# Substitutions in a minibinder against an archaeal HPr domain-containing protein

The target is an HPr domain-containing protein from Archaea.

Target sequence: MAISVRLCSGRTSFEVTTGIKIDLIKASGKLKAKVATRHILLLNYMGVDVSMYPSGRMLIKAQNEESSLKIAGYLLDELGLAEPPKT

Starting binder sequence: SEEEMIREIAEELKKNGFSDREIRDYVRTIREMIRDARENPPDGDLEDRILFKIGEFLQMVLEEKRRQ

Predicted complex (target, then binder):
């Protein structure tokens, strides 16, 4: 899994690129979403605002890069998308 | 499609307690964002970048509503 992070919009927000495509309808069945569409999923996860996209990109409004990466990983695990390490 | 996505977003905003007037204004903004992206395409996947911008806008809208 390749994850990259950058600041967005001049606010403390992180764009996480997971490289794992996400079925947002399926994801909305496993996560409680504030906005659930086939193209954009918005939720609050563990007190953090998150946007998810079909490409596997996420916008995470955590306090720092480390927290954003952890939250992305937790969400992938909950969705069953975190793959075992490959060698 | 673009129109189907916009309808879905509007329905979700209604569920979140936004008025019809607020939703109309937000939809107008979203349509402008899409138009701007088509006329001045960003680098990378156009659809992906459009969706990301829309999601960023919606996060801000929901955050402002919550802070009332």
């Amino acid at each position: 899994m390749a994850i990259s992070v950058r600041l967005c919009s001049g606010r403390t927000s992180f764009e996480v690129t997971t490289g794992i495509k996400i079925d947002l309808i399926k994801a909305s069945g496993k996560l409680k979403a504030k906005v659930a569409t086939r193209h954009i999923l918005l939720l609050n996860y563990m007190g953090v605002d998150v946007s998810m996209y079909p490409s596997g990109r996420m916008l995470i409004k955590a306090q720092n890069e480390e927290s954003s990466l952890k939250i992305a990983g937790y969400l992938l695990d909950e969705l069953g998308l975190a793959e075992p390490p490959k060698t | 499609s673009e129109e189907e996505m916009i309808r879905e977003i509007a329905e979700e905003l209604k569920k979140n307690g936004f008025s019809d007037r607020e939703i109309r204004d937000y939809v107008r903004t979203i349509r402008e964002m899409i138009r701007d992206a088509r006329e001045n395409p960003p680098d990378g996947d156009l659809e992906d970048r459009i969706l990301f911008k829309i999601g960023e806008f919606l996060q801000m809208v929901l955050e402002e509503k919550r802070r009332q």

All structures and effects described here are computed, and none has been confirmed by experiment.

Step 1. R66N replaces an arginine in binder helix 3 that forms a salt bridge with target Asp49 and lies near the like-charged target Lys34. Predicted binding is essentially unchanged, and the starting design remains the baseline. Asn66 makes no stable contact with the target. Relief from repulsion may offset the lost salt bridge, or both may matter little.

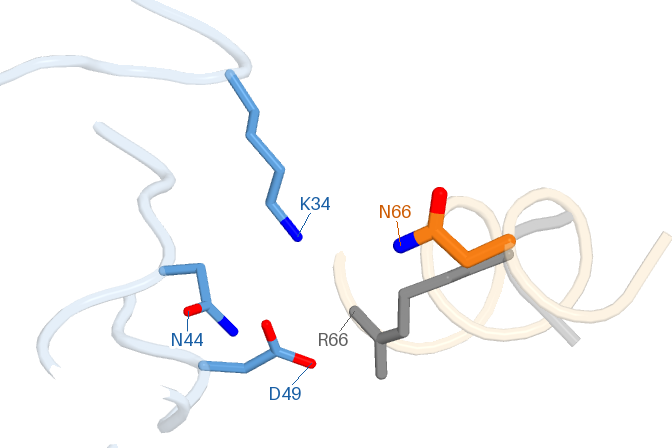
R66N beside target Lys34, Asn44 and Asp49, with the old side chain in gray, the new one in orange and target residues in blue. Throughout, dashed lines are the polar contacts of just the one model drawn; the discussion ignores those that don't recur across predictions.

Step 2. G55L adds a side chain in helix 3, where the glycine only grazes target Ile40, Leu42, Ser51 and Tyr53. The modelled interface deteriorates sharply, and the substitution is dropped. Leu55 packs against target Ile40, Ser51 and Tyr53, and binder Ile9 reaches Ile40. However, binder Leu51 and Ile54 lose Ile40, and binder Gln59 loses target Asp49. Glycine probably lets the helix lie close to the target, whereas leucine wedges the two apart.

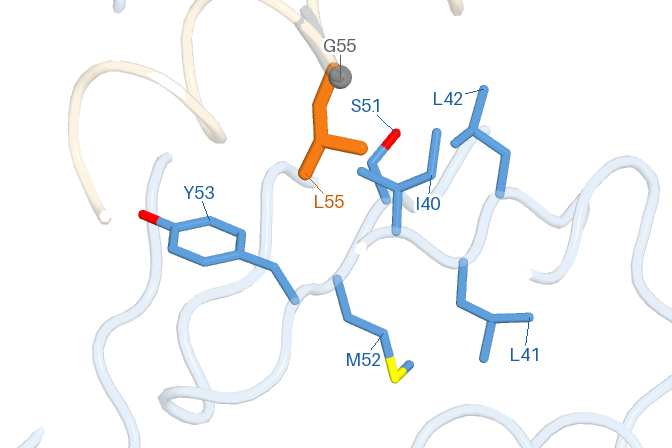
G55L with target Ile40, Leu42, Ser51 and Tyr53.

Step 3. Q59W replaces a helix 3 glutamine that rests against target Asp49 and Lys61 and hydrogen-bonds to target Ser51 and the backbone of target Leu59. The substitution is predicted to boost binding and enters the baseline. Trp59 gives up the backbone bond but keeps the other contacts and extends to target Lys34, Leu42, Leu43 and Val50. Binder Glu56 also gains a salt bridge with target Lys61. The indole ring likely suits this site because it covers nonpolar strand surface while still offering a hydrogen bond to Ser51.

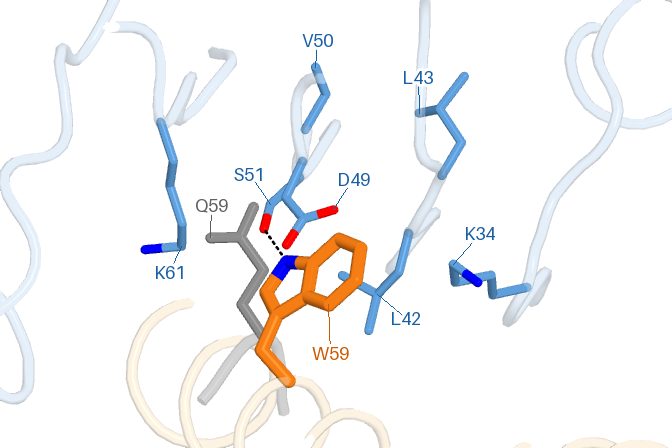
Q59W with target Lys34, Leu42, Leu43, Asp49, Val50, Ser51 and Lys61.

Step 4. G55L is now made alongside Trp59, in a baseline where the glycine lightly touches target Ile40, Leu42 and Tyr53. Predicted binding is far weaker, so Gly55 stays. The binder cannot be placed reliably on the target, which leaves no new contacts to interpret. The result agrees with step 2 in suggesting too little room for leucine.

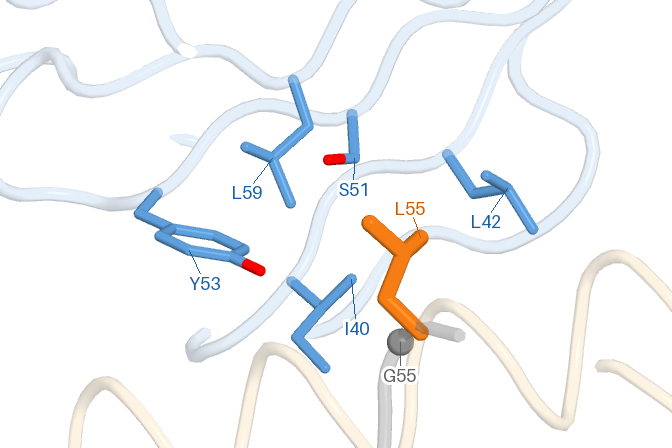
G55L with target Ile40, Leu42, Ser51, Tyr53 and Leu59.

Step 5. E12Y/L51H alters two helices. Glu12, in binder helix 1, packs against target Val35 and Ala36 and hydrogen-bonds to the Ala36 backbone, while Leu51, in helix 3, contacts target His39, Ile40 and Tyr53. The pair is computed to be strongly unfavorable and is not kept. Both new residues retain the packing partners, but Tyr12 lacks the backbone bond, and binder Phe52 loses target Leu59. The missing bond or a polar histidine in a largely nonpolar site could each be responsible.

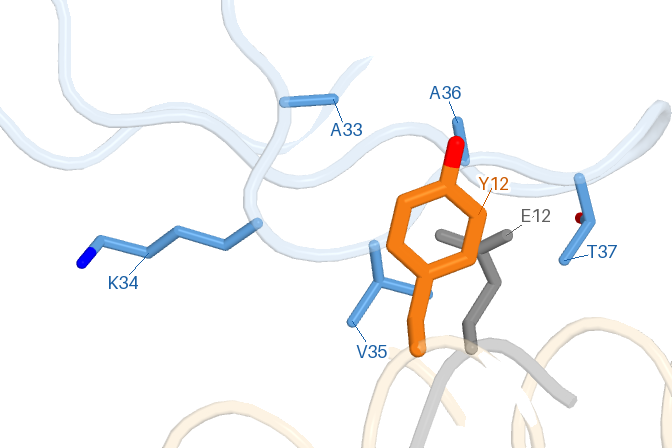
E12Y with target Lys34, Val35, Ala36 and Thr37.

Step 6. M5F places an aromatic ring in helix 1, where the methionine lies against target His39. The modelled interface is about as good as before, and the baseline retains Met5. Phe5 touches target Ile40 as well as His39, so extra contact with this loop does not necessarily bring a gain.

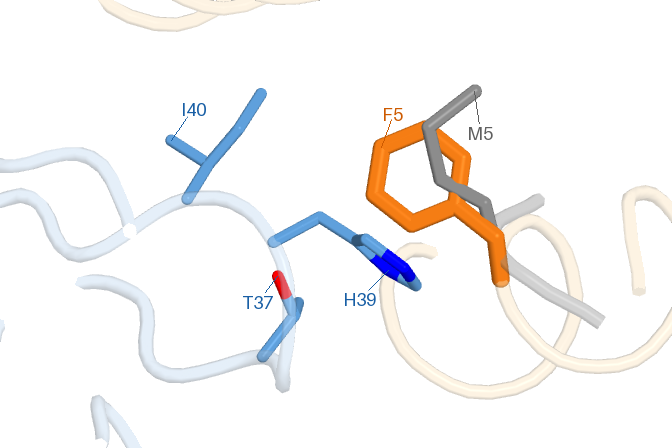
M5F with target Thr37, His39 and Ile40.

Step 7. I9T/L62A shrinks two hydrophobic binder residues: Ile9 in helix 1, which skims target Thr37, and Leu62 in helix 3, which packs against target Lys34. Together they are predicted to diminish binding greatly, and both are discarded. Thr9 still skims Thr37, but Ala62 has no lasting target contact. Binder Glu56 loses its salt bridge to target Lys61, and binder Arg66 approaches the like-charged Lys34. These modest shifts explain little, and poorer packing within the binder may contribute.

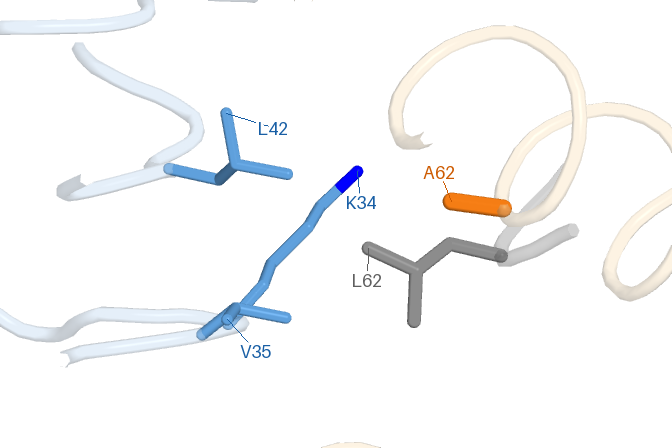
L62A with target Lys34, Val35 and Leu42.

Step 8. L58Q puts an amide in place of a helix 3 leucine that packs against target Leu42. The variant is predicted to bind much more weakly, and Leu58 is retained. Gln58 still meets Leu42, and hydrogen bonds appear from binder Asp48, Phe52 and Trp59 to the target. Binder Glu12, however, loses its bond to the target Ala36 backbone, and binder Glu56 its salt bridge to target Lys61. Burying a polar group against leucine probably costs more than the new bonds return.

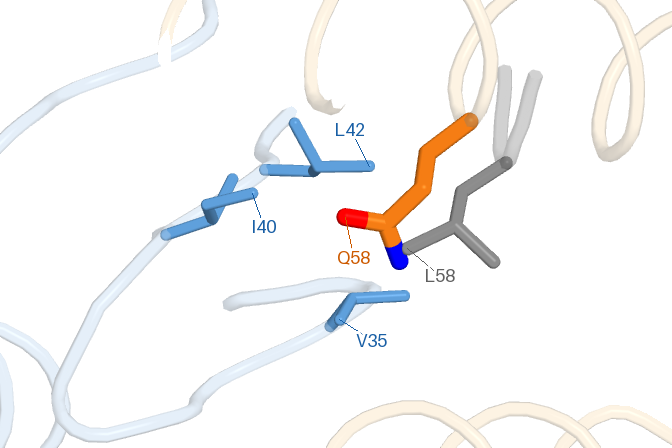
L58Q with target Val35, Ile40 and Leu42.

Step 9. N16D/L51S changes binder Asn16, which hydrogen-bonds from helix 1 to the target Lys34 backbone, and binder Leu51, which contacts target His39, Ile40 and Tyr53. The modelled interface deteriorates, and the baseline stands. Asp16 only brushes target Lys34 and Val35, and Ser51 of the binder keeps only Tyr53. Binder Asp48 and Phe52 gain hydrogen bonds, while binder Glu56 loses target Cys8 and Lys61. Either substitution could be costly, since aspartate cannot donate a bond to a backbone carbonyl and serine covers little nonpolar surface.

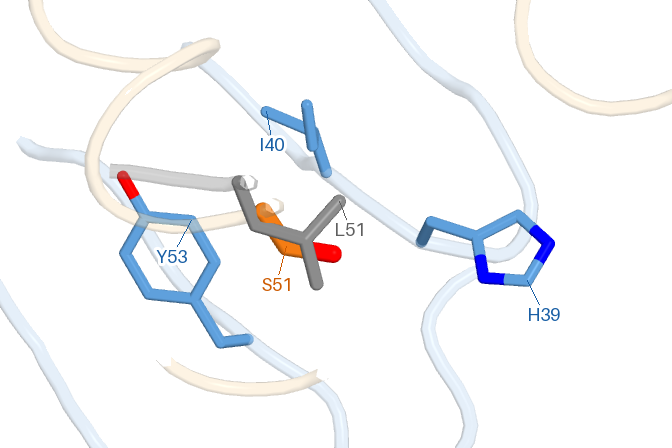
L51S with target His39, Ile40 and Tyr53.

Step 10. F52I/E64L changes two helix 3 residues. Phe52 packs against target Tyr53 and Leu59, whereas Glu64 has no regular target contact. Predicted binding is stronger, and both substitutions join Trp59 in the baseline. Ile52 keeps the same partners, Leu64 remains away from the target, and binder Asp48 gains a hydrogen bond to target Ser55. Isoleucine may fit the strands more snugly, or leucine may stabilize the helix, but neither is tested alone.

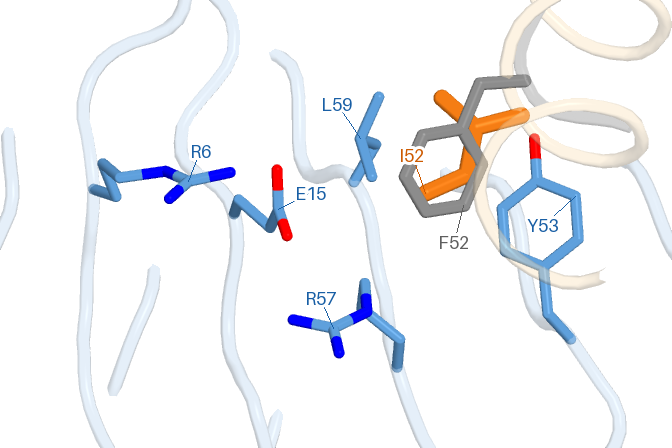
F52I with target Arg6, Glu15, Tyr53, Arg57 and Leu59.

Step 11. M5Y/E56D replaces binder Met5, which touches target His39, and binder Glu56, which packs against target Leu59 and forms a salt bridge with target Lys61. The combination is computed to be unfavorable and is set aside. Tyr5 keeps His39, but Asp56 makes only marginal contact with target Cys8, Leu59 and Lys61, and binder Trp59 loses Lys61 too. Because phenylalanine is tolerated at position 5, the short reach of aspartate is the likelier cause, although the tyrosine hydroxyl cannot be excluded.

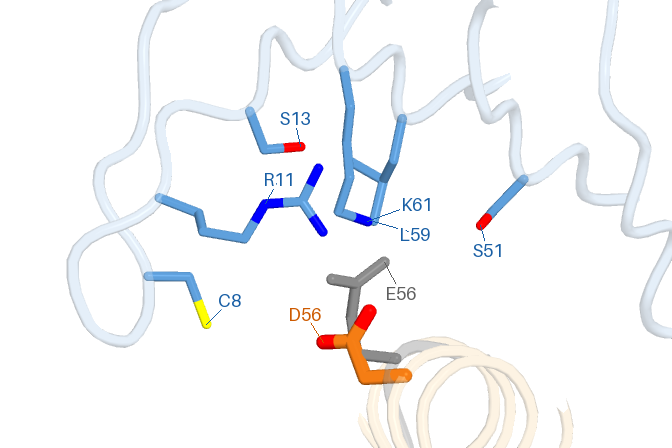
E56D with target Cys8, Arg11, Ser13, Ser51, Leu59 and Lys61.

Step 12. E12Q removes the charge from the binder glutamate that lies against target Val35 and Ala36 and bonds to the Ala36 backbone. There is no appreciable change in predicted binding, and the baseline keeps Glu12. Gln12 reproduces all these contacts, suggesting that shape and hydrogen bonding matter more here than negative charge.

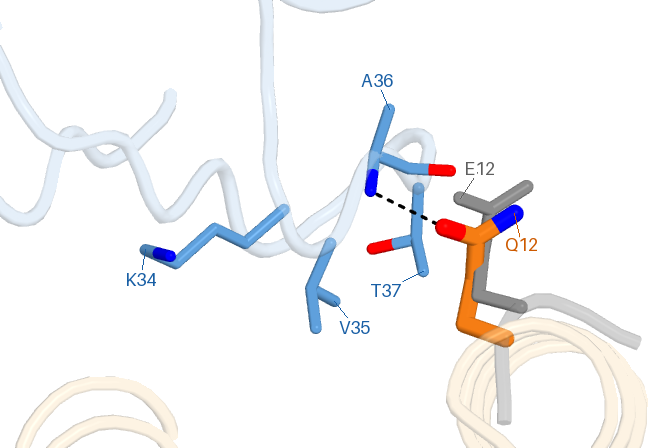
E12Q with target Lys34, Val35, Ala36 and Thr37.

Step 13. E8R reverses the charge of a helix 1 glutamate that packs against target Thr37 and Arg38, engaging Arg38 through both a salt bridge and a backbone hydrogen bond. The substitution is computed to be neutral and is not carried forward. Arg8 leaves Arg38, keeps Thr37 and bonds to the target Ala36 backbone, while binder Glu63 nears the like-charged target Asp49. The salt bridge appears dispensable, perhaps because another backbone bond compensates.

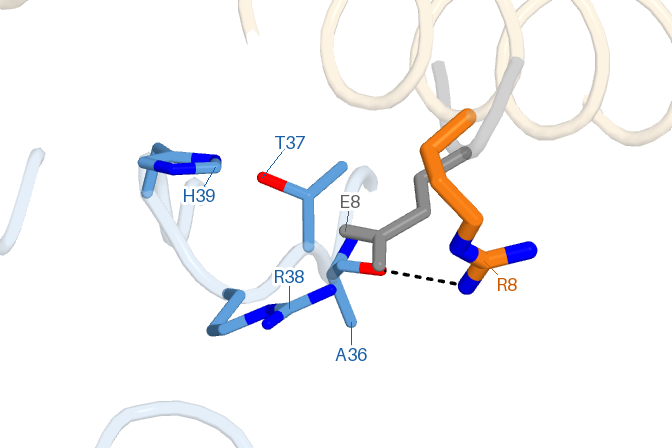
E8R with target Ala36, Thr37, Arg38 and His39.

Step 14. E12W/L62Q replaces binder Glu12, with its contacts to target Val35 and Ala36, and binder Leu62, which in this baseline just reaches target Lys34, Val35 and Leu42. The modelled interface deteriorates severely, and neither substitution is kept. Trp12 leaves Ala36, packs against Lys34 and Val35, and bonds to the Lys34 backbone, which binder Asn16 no longer does. Gln62 retains the faint contacts of leucine. The bulky ring may displace Asn16, but step 7 also removes Leu62 with a large predicted loss, so either position could be responsible.

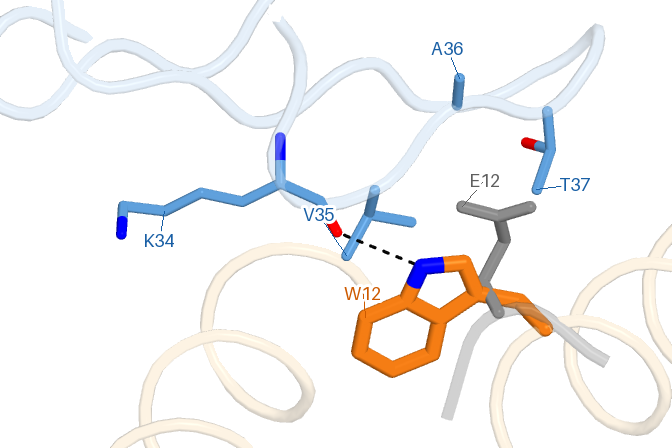
E12W with target Lys34, Val35, Ala36 and Thr37.

Step 15. R49E/W59S alters two helix 3 residues. Binder Arg49 forms a salt bridge with target Glu15 but sits near target Arg6 and Arg57. Binder Trp59 covers target Lys34, Leu42, Leu43, Asp49 and Lys61 and bonds to target Ser51. Predicted binding holds roughly level, leaving the baseline as it is. Glu49 forms salt bridges with both arginines, whereas Ser59 only grazes Leu42 and Lys61, and binder Glu8, Leu51 and Leu58 lose some packing. Better charge matching plausibly offsets the lost ring, though R49E is not tested alone.

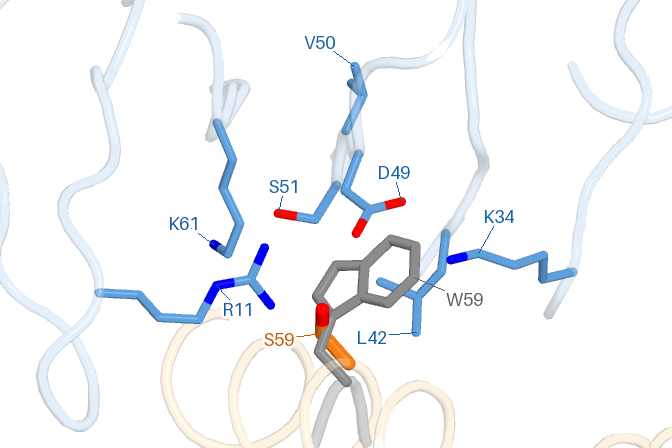
W59S with target Lys34, Leu42, Asp49, Val50, Ser51 and Lys61.

Step 16. E8M/E12R replaces the helix 1 glutamates that contact target Thr37 and Arg38, and target Val35 and Ala36, respectively. This variant is predicted to bind more weakly and is not adopted. Met8 keeps only Thr37. Arg12 retains Val35 and the Ala36 backbone bond but no longer packs against Ala36. Unlike the arginine in step 13, methionine offers no replacement hydrogen bond, and Arg12 adds positive charge near a basic stretch of the target. Either could explain the loss.

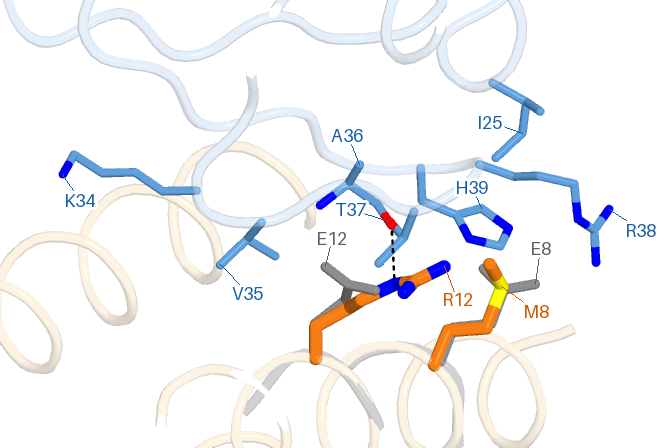
E8M/E12R with target Lys34, Val35, Ala36, Thr37, Arg38 and His39.

The best design is the baseline reached in step 10, carrying F52I/Q59W/E64L. It is predicted to bind far more tightly than the starting design, and its interface is modelled with confidence.

Final binder sequence: SEEEMIREIAEELKKNGFSDREIRDYVRTIREMIRDARENPPDGDLEDRILIKIGEFLWMVLELKRRQ

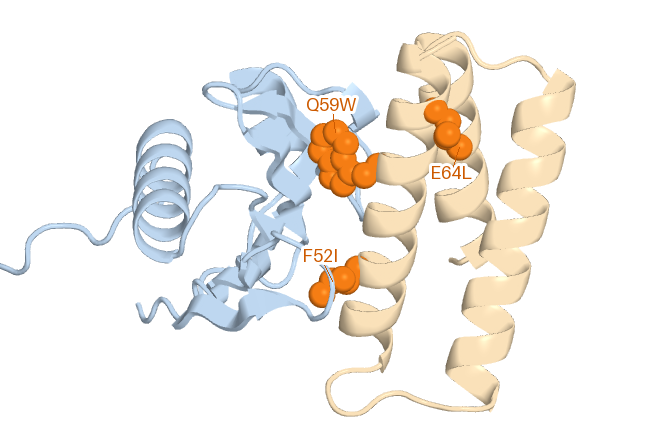
The final complex, with the target in pale blue, the binder in pale orange and side chains that differ from the start as orange spheres.

The predictions favor a binder that lays a nonpolar face of helix 3 across target Ile40, Leu42, Tyr53 and Leu59. Binder Leu51, Ile52, Ile54 and Leu58 form that face, with Gly55 allowing a close approach and Trp59 adding broad coverage and a bond to target Ser51. Around it, the favored design pairs binder Asp48 with target Ser55 and Arg57, and binder Glu56 with target Lys61. An acidic residue at binder position 49 may also suit target Arg6 and Arg57. Helix 1 appears to need side chains that hydrogen-bond to the target backbone from Lys34 to Arg38, such as Glu or Arg at position 8, Glu or Gln at 12, and Asn at 16. Binder positions 5 and 66 tolerate phenylalanine and asparagine, respectively.

The clearest things to avoid are a bulky side chain such as leucine at binder position 55 and a polar one such as glutamine at 58. Paired substitutions also argue, less conclusively, against aromatic residues at 12, polar residues at 51, a shorter acid at 56, and the loss of Leu62.